# Mutating an antibody against an ArsR-type helix-turn-helix protein

The target is an HTH ArsR-type domain-containing protein from the Parcubacteria group. The antibody Fv studied here sits on a mostly helical site that mixes basic and hydrophobic side chains.

Target sequence: MSKHWVNIFKALGNINRIKIITMLVSGKSMTVTEISQEIKVSLKSTSRHLFILKNMELLESEGKNGHVFYSINKNAPVDFKQAIKLFC

Starting Fv: VH: QVQLPESGPRLVKPSETLSLTCSVSGESISNEFSFWTWIRQHPGKGLEWIGNIDFLGNTDYSPSLKTRLTISIDTSKNQFYLRLNSATAADTAVYYCAREQAGPGGSIGSPHQITVWGQGTTVTVSS VL: DIVMTQSPLSLPVTPGEPASISCRSSQSVLEGPNISFLDWYLQKPGQSPQLLIYLASNRDSGVPDRFSGSGSGTYFTLKISRVEAEDVGVYYCMQDLQDPYTFGQGTKVEIK

Predicted complex (target, then binder):
Amino acid sequence: MSKHWVNIFKALGNINRIKIITMLVSGKSMTVTEISQEIKVSLKSTSRHLFILKNMELLESEGKNGHVFYSINKNAPVDFKQAIKLFC
Amino acid sequence: QVQLPESGPRLVKPSETLSLTCSVSGESISNEFSFWTWIRQHPGKGLEWIGNIDFLGNTDYSPSLKTRLTISIDTSKNQFYLRLNSATAADTAVYYCAREQAGPGGSIGSPHQITVWGQGTTVTVSS
Amino acid sequence: DIVMTQSPLSLPVTPGEPASISCRSSQSVLEGPNISFLDWYLQKPGQSPQLLIYLASNRDSGVPDRFSGSGSGTYFTLKISRVEAEDVGVYYCMQDLQDPYTFGQGTKVEIK
């Protein structure tokens, strides 16, 4: 197993990060406030999870009309895309 | 520049409520990437995180203070508040308000940091 | 709570010489594959704390490059390559992985 897979599993090793990924796999684009409300955790906790996922290049963000939207990174690693098929 | 002056009584009697106000200037308190924070520094000791509030009113409290602690926010006044009930001598400290932010200057994709601190106000709990 | 332990607690230094401060956490502050939620603050005499280093090794804007942070997981080091008079004060490490955020005891750096 490559070190790449260990890193993917560590990124997905939190129930709230799994919830965020599951919600976004449909191609949705959502703000931190919208995500926070859907997974029912604080803005602070949600923002931390989004930072972790974006730092892994699993999510991307875009500024639009004074808001920031998060979505699945179109160029995310193939291994990540395969992993999310197991639970989505 | 963002500034966070603290205000409130400097002397509190034991068993009474310690109440402080943080007035936020240079930024709207209604920012989804800012977490408005209270931290205190005990005499001759280190720093203690008290808790935070976001603009929607969600709070996180230090477990050791939670039963006595209320942090609240008034977005129309651009202020947030600390109330600590049943004060004791152990609550004597310099109290800071601060801004934890998910990115430099409120931008996204950056780590959380406590980027701005108020000047601090000394509160003494004494008879 | 995650207990943060700094060493030394007092650090007299000669200007121009290096200084090093360690910080140890009672449990890992590592989240995800590579992120340590460990920050360093400096409180100069008579001032509020100010951020120096975030996520173990990143300098905040305007922090001189003589400051560097390193470490991961449970053991961290702040280094000053050449101490200047303006660097005196109390240095704190802090973890912000989980609530409550916790600080080290502080390291007082002073000119000897």

All structures and effects on binding described here come from computational prediction, not measurement. Antibody residues carry H: or L: for the heavy or light chain and are numbered sequentially along each chain; target residues have no prefix.

At the start, CDR-H1 covers Val32, Thr33 and Val68, while CDR-H2 gathers around Leu43. Both chains meet Lys44 and Arg48, and CDR-L1 lies across Phe51 and Ile52. Each variant is built on the best design so far, the incumbent, and compared with it.

## H:Leu56 to Lys and L:Phe37 to Tyr

This pair is predicted to diminish binding. H:Leu56 rests against Leu43, whereas the lysine finds no steady partner. The tyrosine keeps the phenylalanine's contact with Arg48 but loses Ile52. Both mutations add polarity beside hydrophobic target residues, which may cost more than a new salt bridge from L:Asp96 to Arg48 repays.

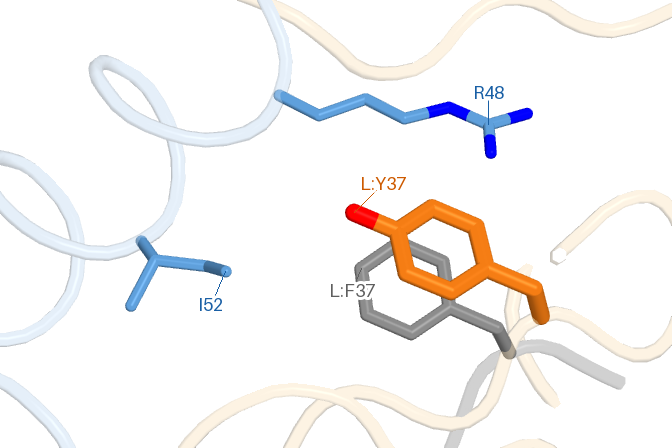
L:Phe37 to Tyr, with the old side chain gray, the new one orange, and target residues Arg48 and Ile52 blue. Throughout, dashed lines are the polar contacts of just the one model drawn; a bond that most other predictions lack is treated as absent in the text.

## H:Glu32 to Gln and H:Phe33 to Leu

The modelled interface deteriorates. Glutamine hydrogen-bonds to Thr33 and His67 but gives up the glutamate's packing on Val32. Leucine loses the aromatic ring's contacts with Val32 and Val68, suggesting that it is too small to cover this patch. Two CDR-H2 contacts with Leu43 also disappear.

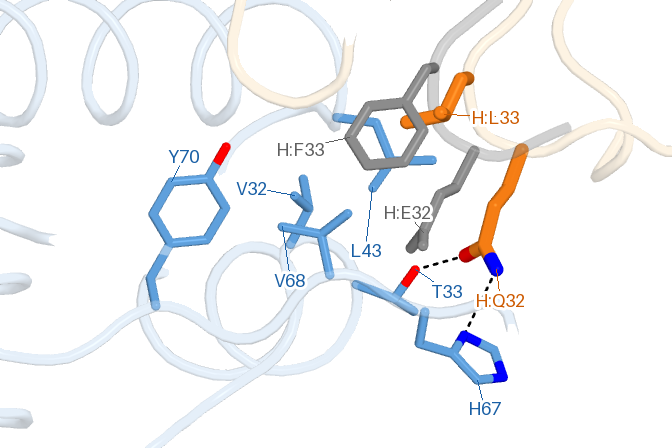
H:Glu32 to Gln and H:Phe33 to Leu near Val32, Thr33, His67 and Val68.

## H:Phe55 to Tyr and L:Phe37 to Met

Predicted binding is about the same, so the starting design stays. Tyrosine preserves the ring's contact with Leu43, while methionine loses the packing on Arg48 and Ile52. Gains elsewhere, including a hydrogen bond from H:Asp54 to the Leu43 backbone, may compensate.

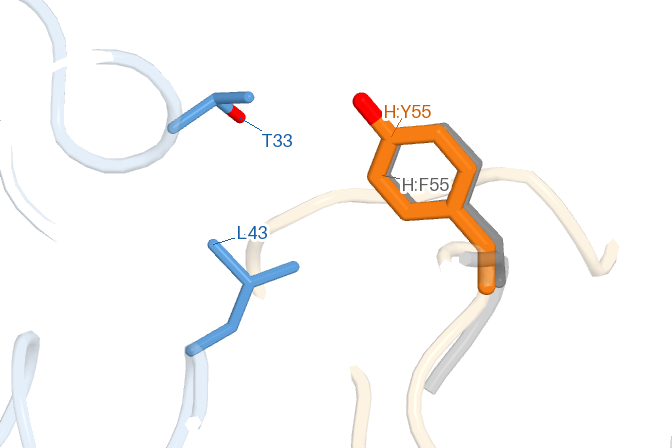
H:Phe55 to Tyr beside Thr33 and Leu43.

## H:Leu56 to Val and L:Phe37 to Tyr

The combination is computed to be unfavorable. The shorter valine no longer reaches Leu43, and the tyrosine only grazes Arg48, Phe51 and Ile52. Both variants with L:Tyr37 also replace H:Leu56, so the effects of the two positions cannot be separated.

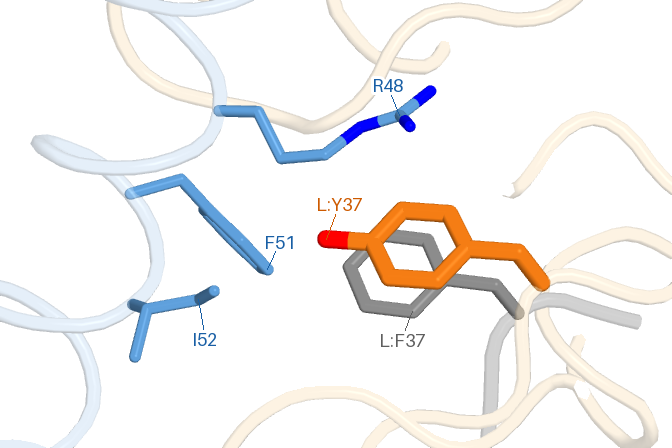
L:Phe37 to Tyr beside Arg48, Phe51 and Ile52.

## H:Pro104 to Gly and H:Ile114 to Met

These mutations leave predicted binding essentially unchanged. Neither CDR-H3 position holds a steady target contact before or after, which probably explains the tolerance.

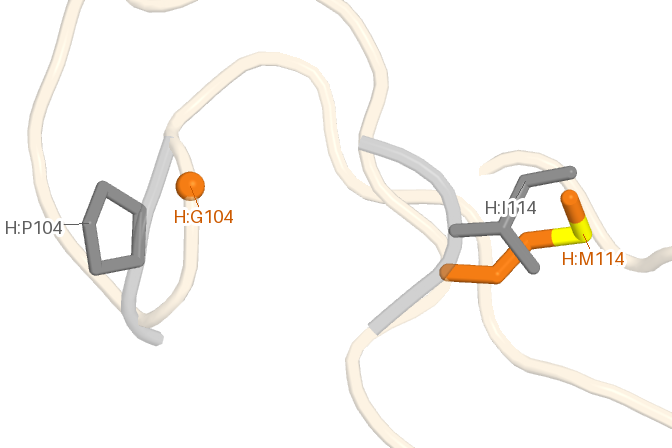
H:Pro104 to Gly and H:Ile114 to Met, with no target residue near enough to draw.

## L:Asp96 to Ser and L:Tyr101 to Ile

The computed effect is neutral. L:Asp96 hydrogen-bonds to Arg48 through its backbone, and serine does the same. Isoleucine cannot make the tyrosine's hydrogen bonds to Lys44 and Arg48, and Lys44 also loses its bonds to H:Asn52 and H:Asp60. A new backbone bond from L:Leu97 to Arg48 hardly explains why these losses are tolerated.

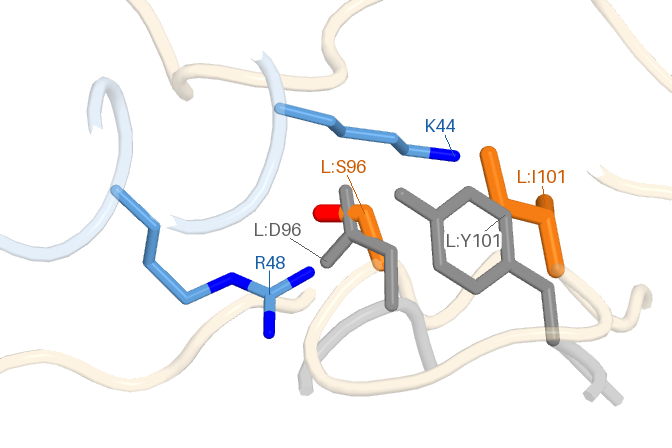
L:Asp96 to Ser and L:Tyr101 to Ile with Lys44 and Arg48.

## H:Pro111 to Tyr and L:Tyr101 to Phe

Here the modelled interface deteriorates. H:Tyr111 lies against Phe51, as the proline does. L:Phe101 touches Lys44 but lacks the hydroxyl that bonds to Lys44 and Arg48, and H:Asn52 and H:Asp60 again lose their bonds to Lys44. The neutral isoleucine variant shares those losses, so they cannot be the whole explanation.

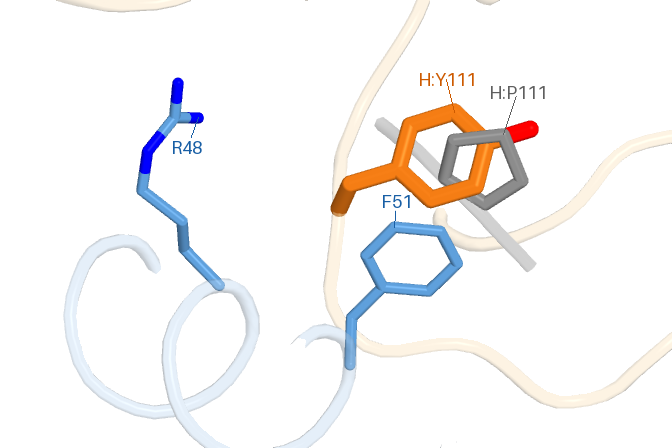
H:Pro111 to Tyr near Arg48 and Phe51.

## H:Phe55 to Tyr and H:Pro111 to Ala

This pair is predicted to boost binding, and the variant becomes the incumbent. Tyrosine keeps the ring on Leu43 and adds a hydrogen bond to Thr33, plausibly suiting a spot where hydrophobic and polar surfaces meet. Alanine maintains the proline's contact with Phe51, while H:Leu56 slips off Leu43. The same tyrosine is neutral alongside L:Met37, so the credit belongs to the pair.

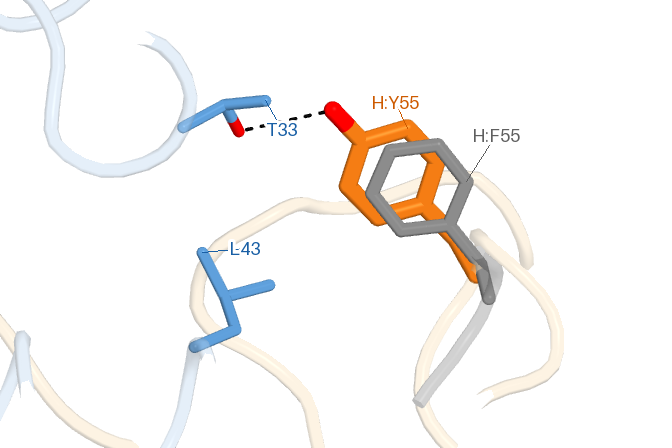
H:Phe55 to Tyr with Thr33 and Leu43.

## H:Tyr55 to Met and L:Ile35 to Phe

Predicted binding holds level with the new incumbent. Methionine retains Leu43 but drops the Thr33 hydrogen bond. Phenylalanine keeps the isoleucine's contacts with Phe51 and Ile52 and also reaches Asn55, perhaps balancing that loss. Neither mutation is kept.

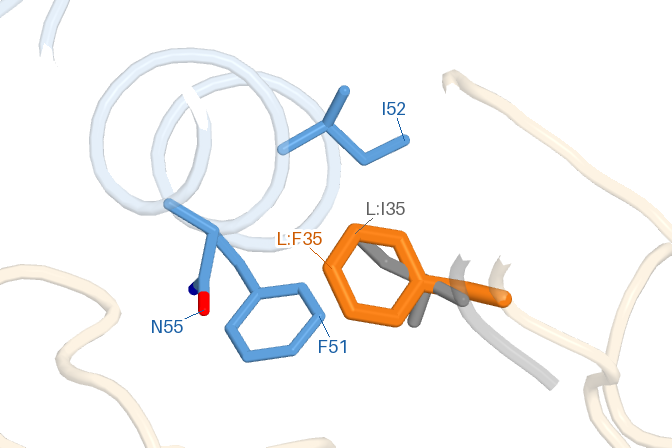
L:Ile35 to Phe beside Phe51, Ile52 and Asn55.

## H:Pro104 to Met and L:Gly32 to Asp

Together these are computed to be unfavorable. In the current incumbent H:Pro104 leans on Val68 and Tyr70, and methionine loses both. The aspartate meets Lys10, which glycine only skims, but hydrogen bonds from H:Asn52 to Lys44 and L:Tyr101 to Arg48 vanish. One peripheral gain seems insufficient to cover these losses.

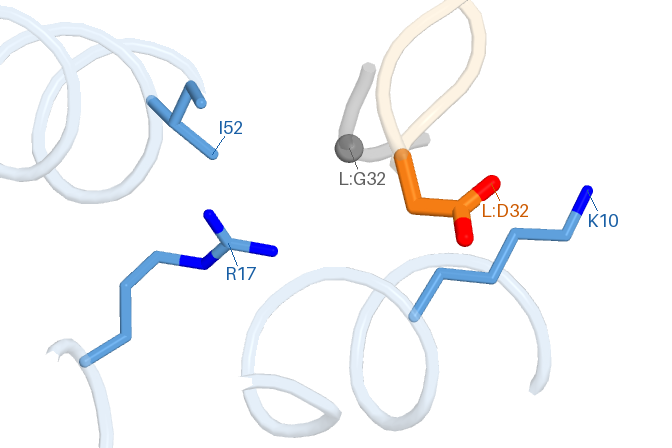
L:Gly32 to Asp near Lys10, Arg17 and Ile52.

## H:Tyr55 to Ile and H:His112 to Glu

The modelled interface is no better or worse. Isoleucine loses the Thr33 bond and most contact with Leu43, though new contacts from H:Asp54 and H:Leu56 may fill in. Glutamate replaces a histidine that has no steady contact in this incumbent, and only brushes Arg48. Opposite charges nearby do not guarantee a salt bridge.

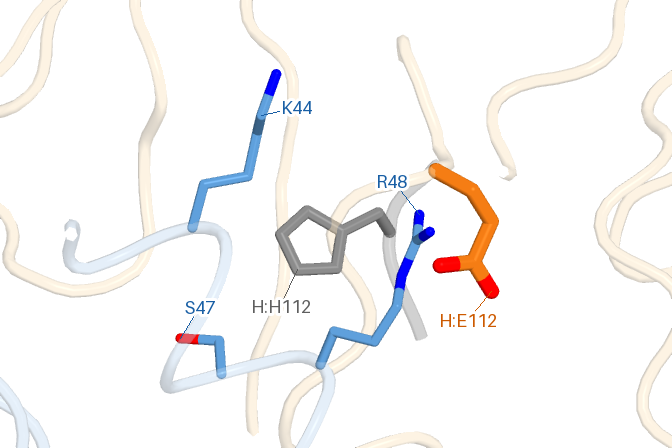
H:His112 to Glu near Lys44, Ser47 and Arg48.

## H:Leu56 to Gly and H:Ser110 to His

These mutations are predicted to diminish binding. H:Ser110 fits against Phe51, whereas the larger histidine makes no lasting contact. Glycine removes only a glancing touch on Thr33, but neighboring H:Tyr55 comes off Leu43, so the leucine may help to support its loop.

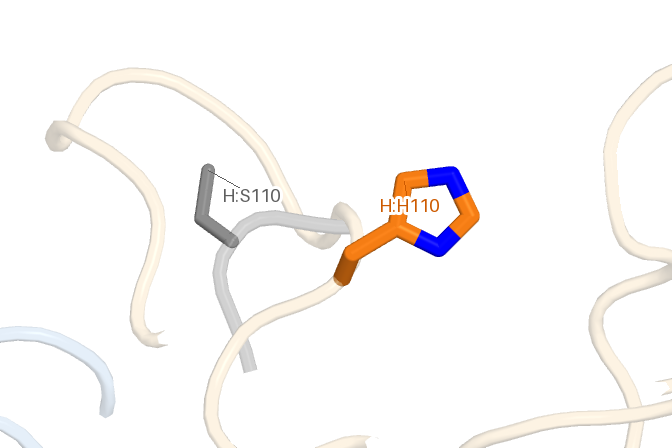
H:Ser110 to His, with the old binder overlaid on the new pose and no target residue close enough to draw.

## H:Glu32 to Asp and L:Asp99 to Ser

The result is computed to be neutral. The shorter aspartate keeps Val32 and Thr33 as partners and adds hydrogen bonds to Gly66, His67 and Val68. Serine forfeits the salt bridge to Lys44, which also loses its bonds to H:Asn52 and H:Asp60 while pairing with H:Glu100. Gains on one patch appear to cancel losses on another.

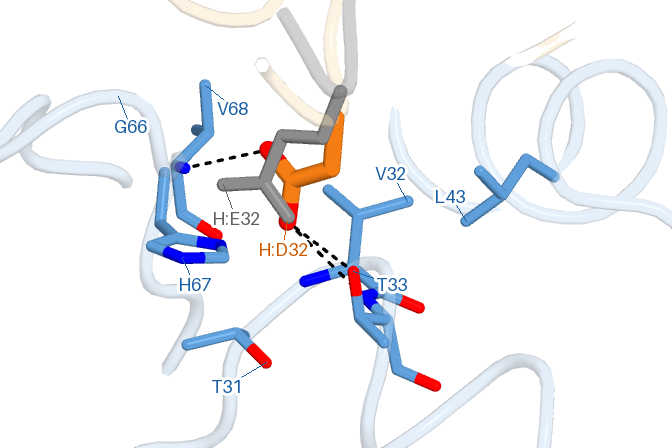
H:Glu32 to Asp among Val32, Thr33, Gly66, His67 and Val68.

## H:Asn52 to Gln and L:Pro33 to Leu

With this pair the modelled interface deteriorates. Glutamine preserves the hydrogen bond to Lys44 and adds packing there. Leucine keeps the proline's contacts with Asn7 and Met56, losing only Ala11. Such small differences do not readily explain the result.

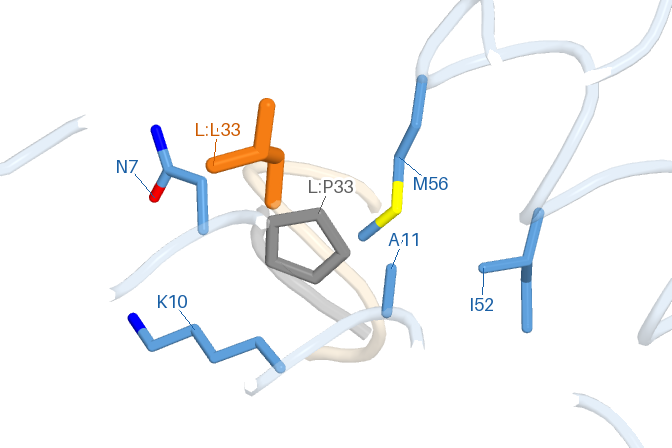
L:Pro33 to Leu near Asn7, Ala11 and Met56.

## H:Asp54 to Ile and L:Asn34 to Thr

Binding is predicted to diminish. Isoleucine contacts Leu43 as the aspartate does, and threonine trades a faint touch on Asn7 for one on Asn55. New salt bridges form elsewhere, but H:Glu32 and H:Phe33 both leave Val32, and the glutamate's bond to Thr33 breaks. The cost may therefore lie in a neighboring loop.

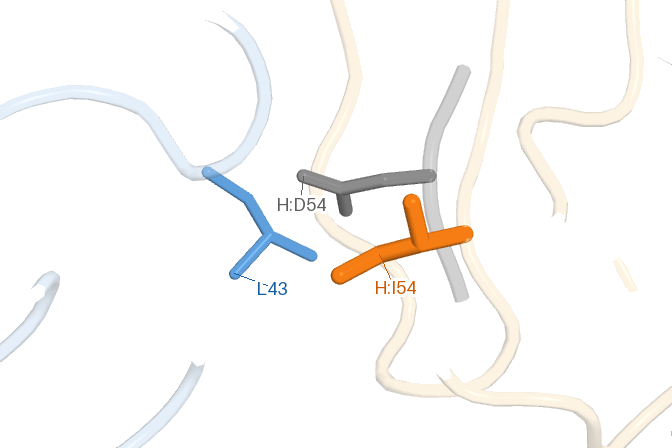
H:Asp54 to Ile beside Leu43.

## L:Asp96 to Gln and L:Tyr101 to Trp

This variant is computed to be unfavorable. Glutamine retains the backbone bond to Arg48. Tryptophan still rests on Lys44 but makes neither of the tyrosine's hydrogen bonds, and H:Asn52 and H:Asp60 lose their bonds to Lys44. Since the isoleucine variant tolerates similar losses, the bulkier ring or the accompanying glutamine may contribute.

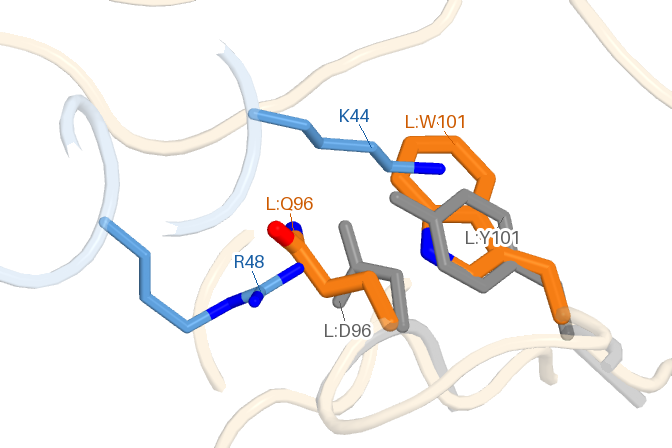
L:Asp96 to Gln and L:Tyr101 to Trp with Lys44 and Arg48.

## L:Pro33 to Lys and L:Ile35 to Leu

The modelled interface improves, and both mutations join the incumbent. Lysine gives up Asn7 and Ala11, keeps Met56, and gains a salt bridge to Glu57 and a hydrogen bond from its backbone to Asn55. Its long hydrocarbon stem and charged tip seem well matched to a methionine beside a glutamate. Leucine holds Phe51 and exchanges Ile52 for Asn55.

The pose also shifts: CDR-H2 gains contacts with Ser42 and Leu43, while L:Tyr101 loses its hydrogen bond to Lys44. The benefit may thus be spread across the interface.

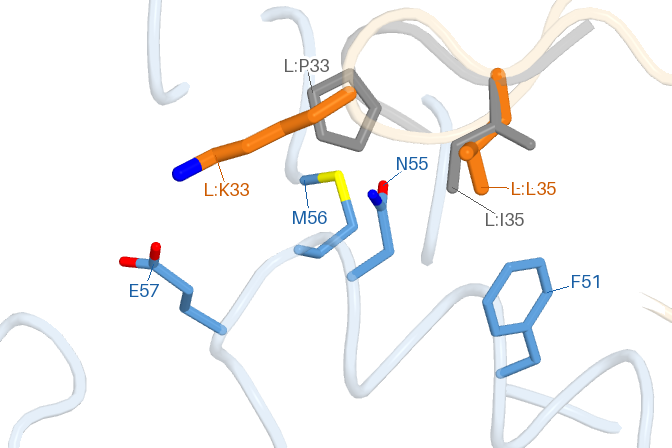
L:Pro33 to Lys and L:Ile35 to Leu near Phe51, Asn55, Met56 and Glu57, with the old binder overlaid on the new pose.

## H:Phe35 to His and H:Asp54 to Glu

This pair is predicted to diminish binding sharply. Histidine keeps the contacts with Leu43 and Lys44 and even adds a bond to the Lys44 backbone, while glutamate reproduces the aspartate's contacts with Leu43. Nearby, H:Asp60 loses its bond to Ser42, and both it and H:Glu100 stop packing against Lys44. A more polar ring and a longer acid may unsettle this cluster, but the contacts do not explain the size of the drop.

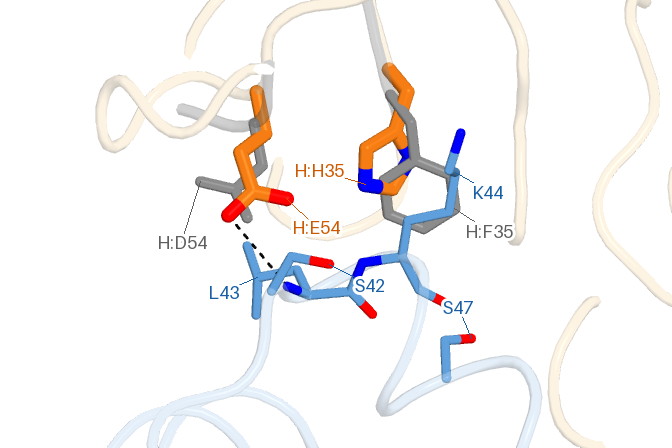
H:Phe35 to His and H:Asp54 to Glu near Ser42, Leu43, Lys44 and Ser47.

## The resulting design

The best design carries H:Phe55 to Tyr, H:Pro111 to Ala, L:Pro33 to Lys and L:Ile35 to Leu. Its interface is confidently modelled, and its predicted binding is far better than that of the starting Fv.

Final Fv: VH: QVQLPESGPRLVKPSETLSLTCSVSGESISNEFSFWTWIRQHPGKGLEWIGNIDYLGNTDYSPSLKTRLTISIDTSKNQFYLRLNSATAADTAVYYCAREQAGPGGSIGSAHQITVWGQGTTVTVSS VL: DIVMTQSPLSLPVTPGEPASISCRSSQSVLEGKNLSFLDWYLQKPGQSPQLLIYLASNRDSGVPDRFSGSGSGTYFTLKISRVEAEDVGVYYCMQDLQDPYTFGQGTKVEIK

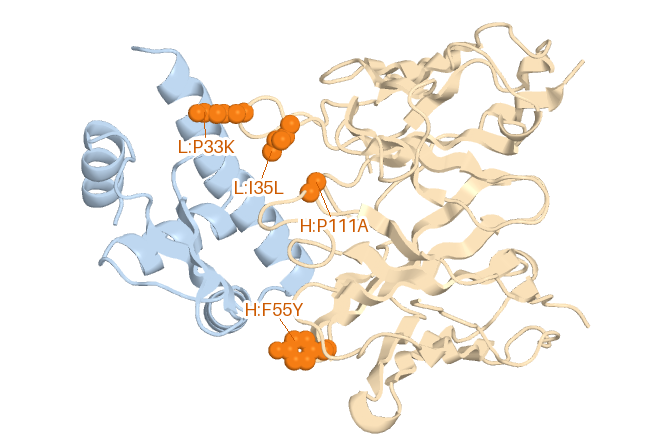
The final complex, with the target pale blue, the binder pale orange and the mutated side chains as orange spheres.

## What this target wants from a binder

The predictions favor acidic and polar partners around the basic center of the site. In the final model H:Asp60 and L:Asp99 form salt bridges with Lys44, and H:Asn52 adds a hydrogen bond. Arg48 pairs with H:Glu100 and bonds to L:Tyr101 and the L:Asp96 backbone.

On either side, they favor hydrophobic cover: H:Phe33 over Val32 and Val68; H:Phe35, H:Tyr55 and H:Leu56 around Leu43; and a small H:Ala111 with L:Leu35 and L:Phe37 around Phe51. H:Tyr55 appears fairly replaceable, and its Thr33 bond is absent from the final model. At the rim, the favored design matches charges, with L:Glu31 against Arg17 and L:Lys33 against Glu57.

Because all mutations come in pairs, warnings about single positions are tentative. The predictions argue most strongly against combining H:His35 with H:Glu54. They also disfavor variants that replace H:Leu56 or H:Asp54, shrink H:Phe33, put bulky rings in place of H:Ser110 or H:Ala111, add a hydroxyl to L:Phe37, or exchange L:Tyr101 for another aromatic residue. What they favor is keeping the residues around Lys44 and Arg48 while refining the hydrophobic flanks and reaching polar partners at the edge.